# Design review: a helical minibinder against suppressor of cytokine signaling 2

Target, suppressor of cytokine signaling 2 (SOCS2): MTCHSPESTETIENERTDTESRVVDSDETRIGQAMRDLKNTGWYWGSLTANEAKEILQDASEGTFLVRDSSQRDYLFTISAMTSAGPTNLRIEYKEGKFKLDSVVLIKPKLKQFDSVVHLVEHYVQLSRTTSKGASSGASKSLAPPNGTVQLLLTKPVYTATPSLQHLSRIAINNATRQVQELPLPNRLKNYLTDYSYNV

Starting binder, 77 residues: MRILNKKEAEMYRAILEFVNRQLDFDYHQLGALEEKLASGFGSKGTLAFIRFVREDIRFLESSKRELEEGIRKYENQ

Modelled complex:
Amino acid sequence: MTCHSPESTETIENERTDTESRVVDSDETRIGQAMRDLKNTGWYWGSLTANEAKEILQDASEGTFLVRDSSQRDYLFTISAMTSAGPTNLRIEYKEGKFKLDSVVLIKPKLKQFDSVVHLVEHYVQLSRTTSKGASSGASKSLAPPNGTVQLLLTKPVYTATPSLQHLSRIAINNATRQVQELPLPNRLKNYLTDYSYNV
Amino acid sequence: MRILNKKEAEMYRAILEFVNRQLDFDYHQLGALEEKLASGFGSKGTLAFIRFVREDIRFLESSKRELEEGIRKYENQ
Repeated sequence: MTCHSPESTETIENERTDTESRVVDSDETRIGQAMRDLKNTGWYWGSLTANEAKEILQDASEGTFLVRDSSQRDYLFTISAMTSAGPTNLRIEYKEGKFKLDSVVLIKPKLKQFDSVVHLVEHYVQLSRTTSKGASSGASKSLAPPNGTVQLLLTKPVYTATPSLQHLSRIAINNATRQVQELPLPNRLKNYLTDYSYNV
Repeated sequence: MRILNKKEAEMYRAILEFVNRQLDFDYHQLGALEEKLASGFGSKGTLAFIRFVREDIRFLESSKRELEEGIRKYENQ
């Protein structure tokens, strides 16, 4: 868990040798980081299809969600969620380093932009909790008119189907982070294992 | 000969199981991304994903070989 790279230079792209070329590839770096962050959540389903997501969500309670890759042109990620209207797909737009939900579903002047998909999801989960604090049924108020606000309810994720492997790693890691660091394995693999457990 | 004790070998087996699951995820994802690109639905983001997934696969395959060798040496001692 110590320095996985030269600590003094990798907090930012301001390392002198990298400034000129890394700035050109900032979208590539951002997208790679987004995938690493998502893989660490336990609720990123990768190439799961829209039909498979629908099958998972078919009997789930309203607000149940997962994140998956988008099959749509120009979109990288999609939130599949159980809504009051049934399972639905909410595409995540990426533009100029920021992520936001597709404006077709939400009121366009209120679309917040985020540096990561995980922060985007956390925001809407928190927003759902704040709305439900006021009244348990107040969250469904904007279902009717086409020009009305759509309230997005996200409450709990669906964790990936291998919870036994990730579960064993998580349970063991509360006890075994020190033990993993002592194994005769390359530091990159030790960090890979440790980072995965910290975000779940 | 590098020795793993029994507990270390058990940890290697658990980590190997995890690494194999991650490889399965990555290979399936790579196939889907390559199909998206070939169908004309790819973007610059898709290319960045493919490069990231390929590097992840290379790393995990190398890790798998190292774990398997450690287990093999323990079992053959």

The binder laid two helices across a long site on the target. At one end, target residues L183, P184, L185 and P186 formed a nonpolar loop, which led into a helix bearing R188, L189, Y192 and L193. At the other end, a target helix presented E28, I31, M35, R36 and K39, near the Y44 to S47 loop and the segment from D69 to F77.

All structures and binding changes described here were predicted by computation, and none was measured. Each trial made one mutation in the parent, meaning the best design up to that point.

## Trial 1: E8R

Against the target, the E8R form was predicted to perform worse than the parent, and it was set aside. Binder E8, in helix 1, had rested against target L183, whereas the arginine variant could not be placed reliably. A contact with leucine does not readily explain this sensitivity to charge reversal.

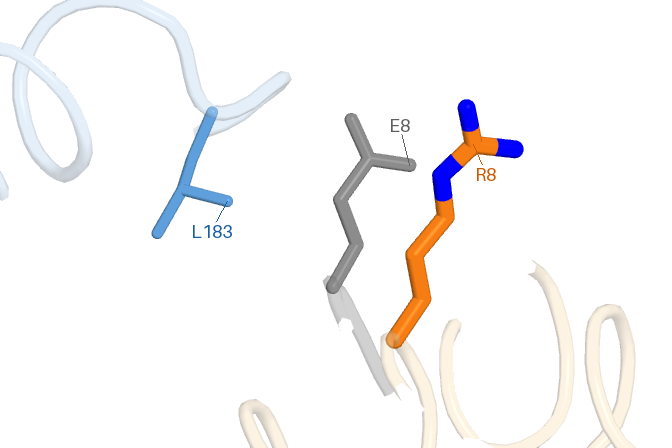
E8R is overlaid on the parent's pose beside target L183, with the old side chain in gray, the new one in orange and the target in blue. Dashes in these pictures mark polar contacts in a single prediction; only those that persist from model to model count as bonds in the text.

## Trial 2: F41N

With F41N, the binder was expected to bind about as tightly, so the parent stayed. Binder F41, in the loop between the helices, had grazed target S71, R73 and D74. Asparagine brushed only R73, while binder F18 picked up target L165. The ring at this marginal position apparently contributed little.

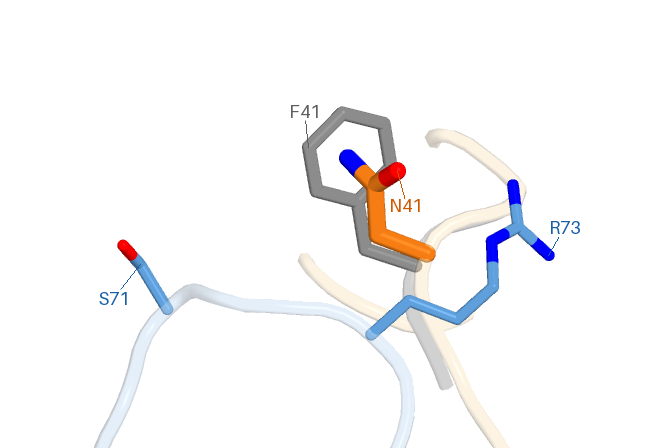
F41N is shown with target S71 and R73.

## Trial 3: D56Y

The modelled grip of the D56Y variant loosened greatly, and the mutation was dropped. Binder D56, in helix 2, had formed a salt bridge with target K39. Tyrosine removed the negative charge and added a bulky ring, and no dependable binding arrangement emerged. Either change could have been responsible.

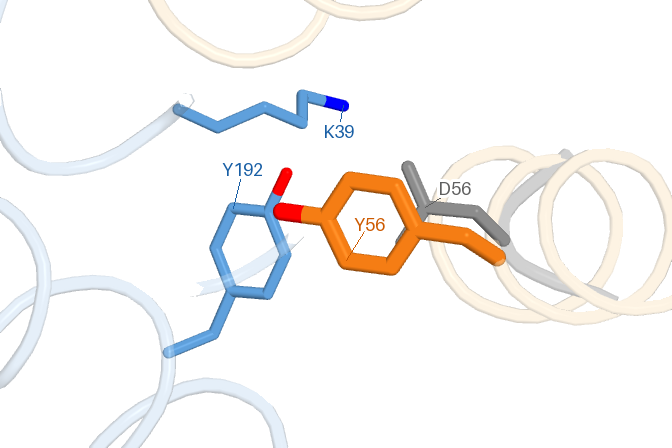
D56Y is overlaid on the parent's pose with target K39 and Y192.

## Trial 4: F59T

The F59T form performed far worse than the parent in the prediction and was not kept. Binder F59, in helix 2, had lain against target R188, L189 and Y192. With threonine, the binder's placement became uncertain. A short, partly polar side chain probably could not replace the broad nonpolar face that the ring offered those residues.

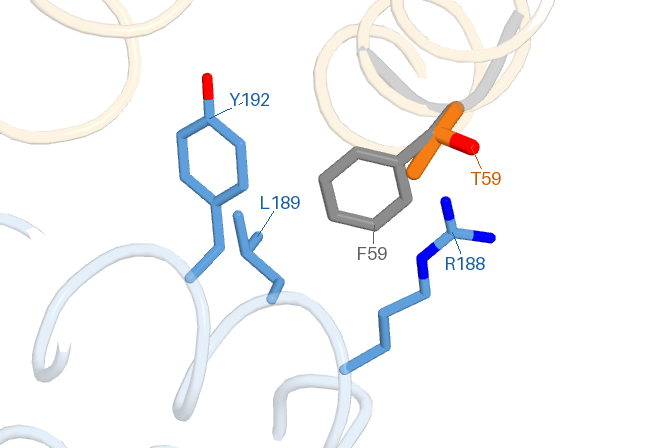
F59T is overlaid on the parent's pose with target R188, L189 and Y192.

## Trial 5: E66Y

With E66Y, the binder was expected to bind much more tightly, and this variant became the parent. Binder E66, in helix 2, had leaned on target P186. Tyrosine kept that contact, added target L185 and hydrogen-bonded to the backbone of target P184. Elsewhere, binder L67 gained target L189, and binder Y12 lost target L183.

The chemistry plausibly suited this loop: an aromatic ring can cover proline and leucine surfaces, while its hydroxyl can donate a hydrogen bond to a backbone carbonyl, which charged glutamate cannot.

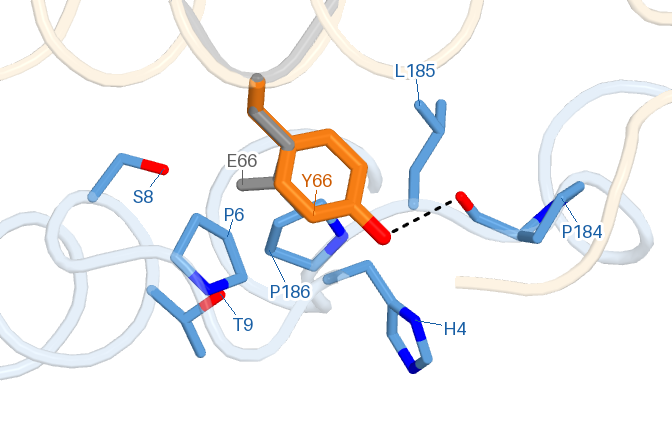
E66Y is shown with target residues including P184, L185 and P186, with the earlier binder overlaid on the new pose.

## Trial 6: M1L

The computed grip of the M1L variant loosened sharply, so methionine stayed. At the binder's N terminus, M1 had only skimmed target P184. Leucine made no lasting target contact, although binder R21 gained a hydrogen bond to target S164. These small changes do not account for so large a penalty.

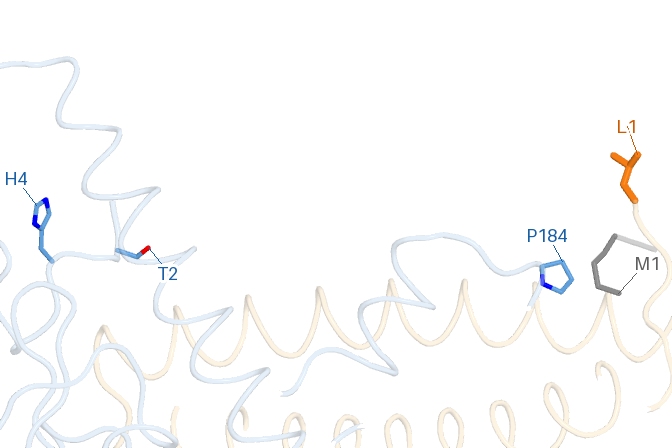
M1L is shown with target T2, H4 and P184.

## Trial 7: F25L

Against the target, the F25L form was predicted to fare worse than the parent, and it was discarded. Binder F25, in helix 1, had nestled against target K39, Y44, W45 and G46. Leucine held none of these steadily, and the binder shifted. Nonpolar character alone seemed insufficient, perhaps because the site needed the reach and flat shape of the ring.

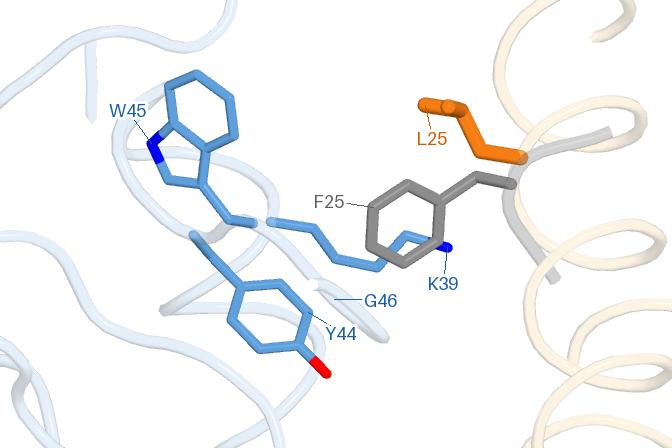
F25L is shown with target K39, Y44, W45 and G46.

## Trial 8: F59E

With F59E, the binder was expected to bind far less tightly, and the parent was retained. Without the ring that had met target R188, L189 and Y192, the complex had no well-defined arrangement. Glutamate might in principle pair with R188, but any such attraction apparently failed to offset the lost packing and the cost of placing a charge beside leucine.

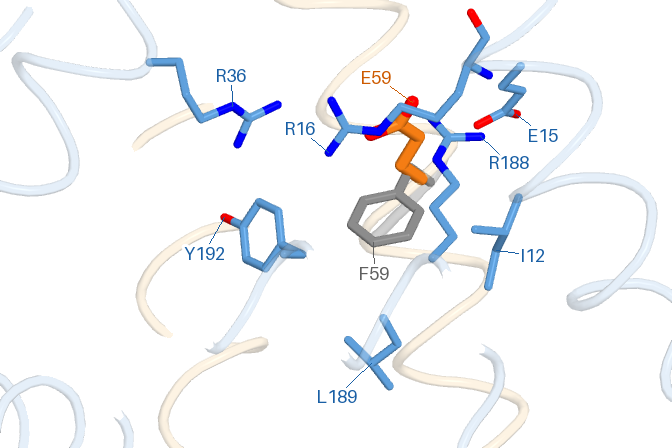
F59E is overlaid on the parent's pose with target residues including R188, L189 and Y192.

## Trial 9: F59Q

The predicted grip of the F59Q variant loosened greatly, and it too was dropped. Glutamine resembles glutamate in size but carries no charge, yet this binder also lacked a reliable placement. That pointed to loss of the ring against target R188, L189 and Y192 as the shared problem, rather than charge alone.

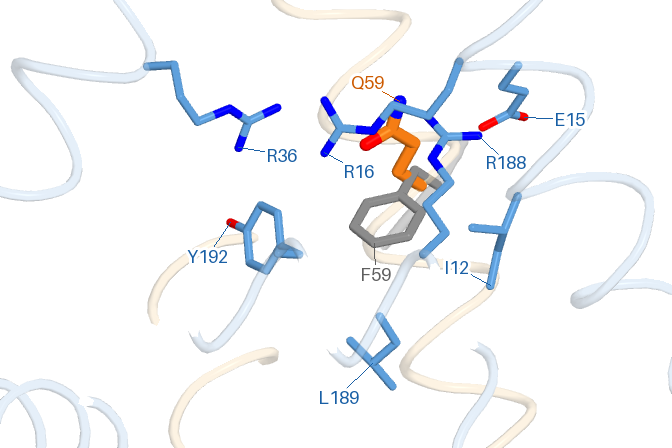
F59Q is overlaid on the parent's pose with target residues including R188, L189 and Y192.

## Trial 10: E55Q

The E55Q form was computed to perform far worse than the parent and was not carried forward. Binder E55, in helix 2, had formed a salt bridge with target R188. With glutamine, it was unclear where the binder sat. Because this mutation nearly preserves shape while removing charge, it suggested that the charge pairing itself mattered.

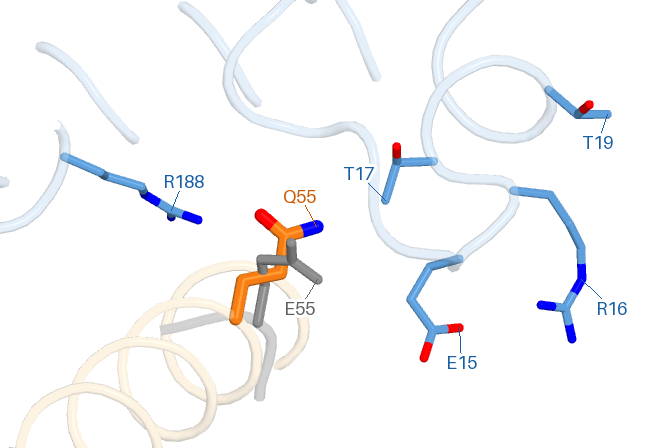
E55Q is shown with target residues including E15, R16 and R188.

## Trial 11: I15L

With I15L, the binder was expected to bind much less tightly, so isoleucine stayed. Both side chains touched target L193 from helix 1. The losses lay in helix 2, where binder E55 gave up its salt bridge with target R188 and binder L67 parted from target L189. Moving the side chain's branch point may have subtly altered how the two helices sat on the site.

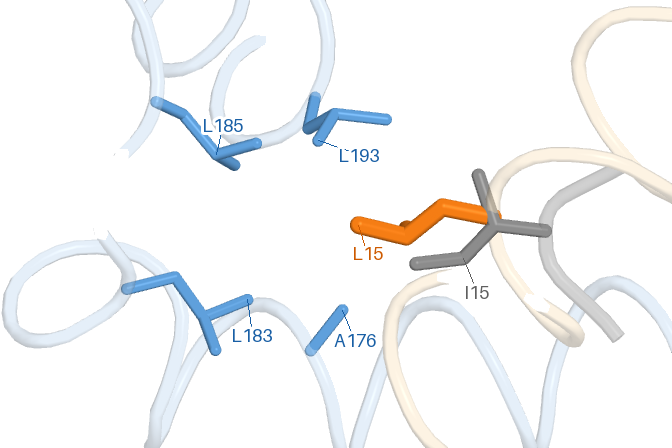
I15L is shown with target A176, L183, L185 and L193.

## Trial 12: E69Y

The modelled grip of the E69Y variant loosened, and the parent was unchanged. Neither glutamate nor tyrosine at this helix 2 position engaged the target consistently, so the contacts leave the result unexplained. The same substitution had helped at binder position 66, where the ring had a target surface to lie on.

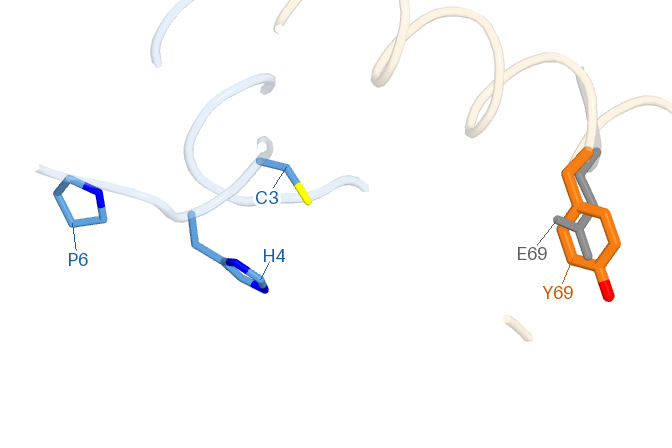
E69Y is shown with target C3, H4 and P6.

## Trial 13: G45R

Against the target, the G45R form was predicted to perform better than the parent, and the mutation was carried forward with E66Y. Binder G45, early in helix 2, had scarcely reached target I31 and L76. Arginine settled against both and against target Y94. No salt bridge appeared, so the benefit probably came from its long side chain filling space that glycine left empty. Replacing glycine may also have steadied the helix.

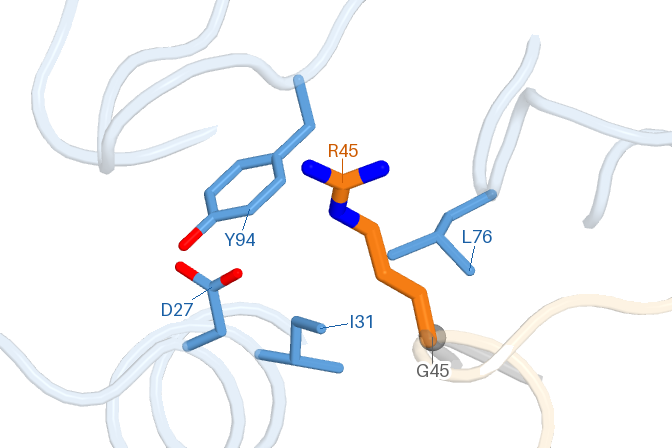
G45R is shown with target D27, I31, L76 and Y94.

## Trial 14: Y12F

With Y12F, the binder was expected to bind about as tightly as the parent, and tyrosine was retained. Binder Y12, in helix 1, had lain on target P184 and L185 and hydrogen-bonded to the P184 backbone. Phenylalanine lost that bond, kept the packing and added target L183. Either the hydroxyl contributed little or the extra packing made up for it.

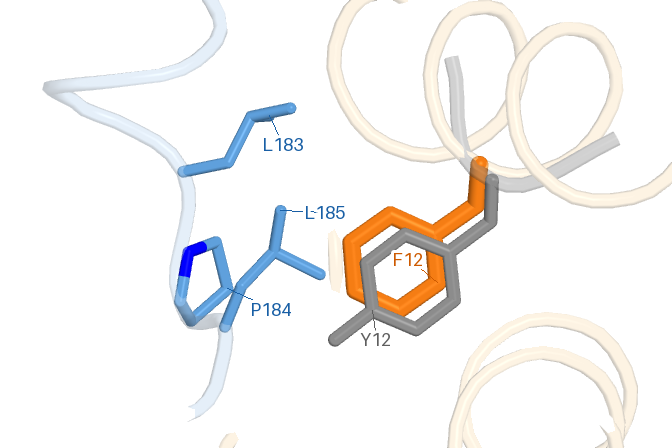
Y12F is shown with target L183, P184 and L185.

## Trial 15: R2T

The computed grip of the R2T variant loosened, and the mutation was left out. Binder R2, in the N-terminal loop, had made only glancing contact with target P184. Threonine had no persistent contact, and binder L4 also came away from P184. Arginine may have helped indirectly, by positioning the binder's tail.

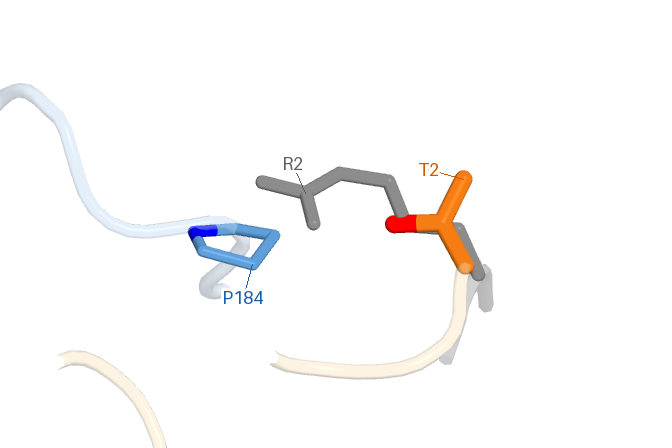
R2T is shown with target P184.

## Trial 16: A48Y

The A48Y form outperformed the parent in the prediction and replaced it. In the parent, binder A48 in helix 2 had touched target E28. Tyrosine spread across target D27, E28 and I31, and this wider coverage of the target helix was a likely source of the gain.

Other contacts changed too. Binder M1 settled onto target P184, and binder F52 took over from F25 against target K39. Binder K36 lost its hydrogen bonds to the backbone of target S70 and Q72, a cost that was apparently outweighed.

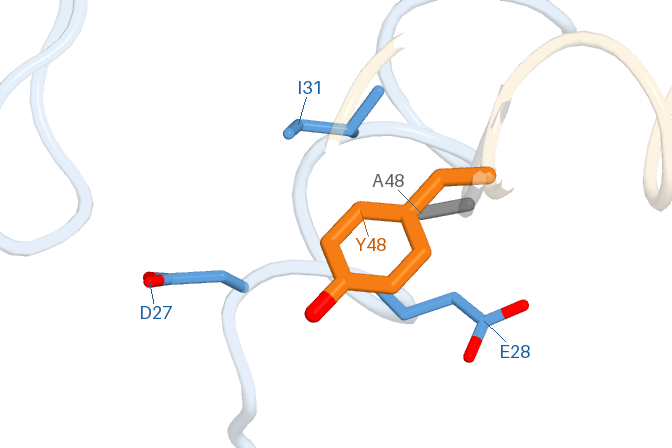
A48Y is shown with target D27, E28 and I31.

## Trial 17: F59M

With F59M, the binder was expected to bind far less tightly, so phenylalanine stayed. The binder adopted a different pose, in which methionine met target P186 instead of R188, L189 and Y192. Methionine is large and nonpolar but flexible. Together with the threonine, glutamate and glutamine variants, it suggested that this patch favored a rigid aromatic ring.

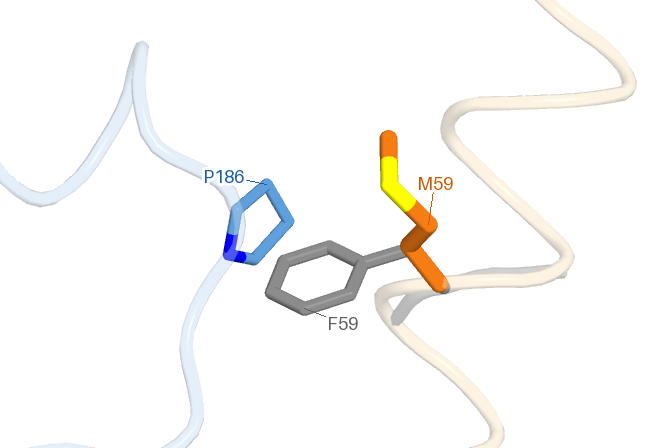
F59M is shown with target P186, with the parent overlaid on the variant's pose.

## The design with E66Y, G45R and A48Y

The best design overall carried these three mutations. It was predicted to bind far better than the starting binder, and its interface was modelled with confidence.

Final sequence: MRILNKKEAEMYRAILEFVNRQLDFDYHQLGALEEKLASGFGSKRTLYFIRFVREDIRFLESSKRYLEEGIRKYENQ

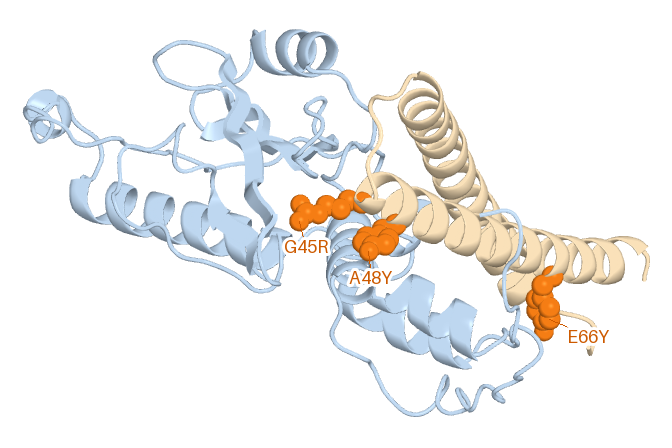
The whole final complex is shown with the target in pale blue, the binder in pale orange and the side chains changed by E66Y, G45R and A48Y as orange spheres.

## What this target wants from a binder

The predictions favored aromatic rings at several points: binder F59 against target R188, L189 and Y192, binder F25 against the target's Y44 to G46 loop, and binder Y66 along target P184 to P186, where it also made a backbone hydrogen bond. Binder position 12 accepted either tyrosine or phenylalanine. Around target I31, larger side chains were preferred, with binder R45 and Y48 covering more than glycine and alanine had.

They also favored acidic residues opposite the target's basic ones. Binder E55 paired with target R188, while binder D56 paired with target K39 at the start and with target R36 in the final design.

The changes to avoid, on these predictions, were removing the ring at binder position 25 or 59, losing the acid at 55 or 56, and exchanging I15 for leucine beside target L193. E8R, M1L, R2T and E69Y were disfavored as well, so sparse or absent target contact did not mean that a binder position was free to vary.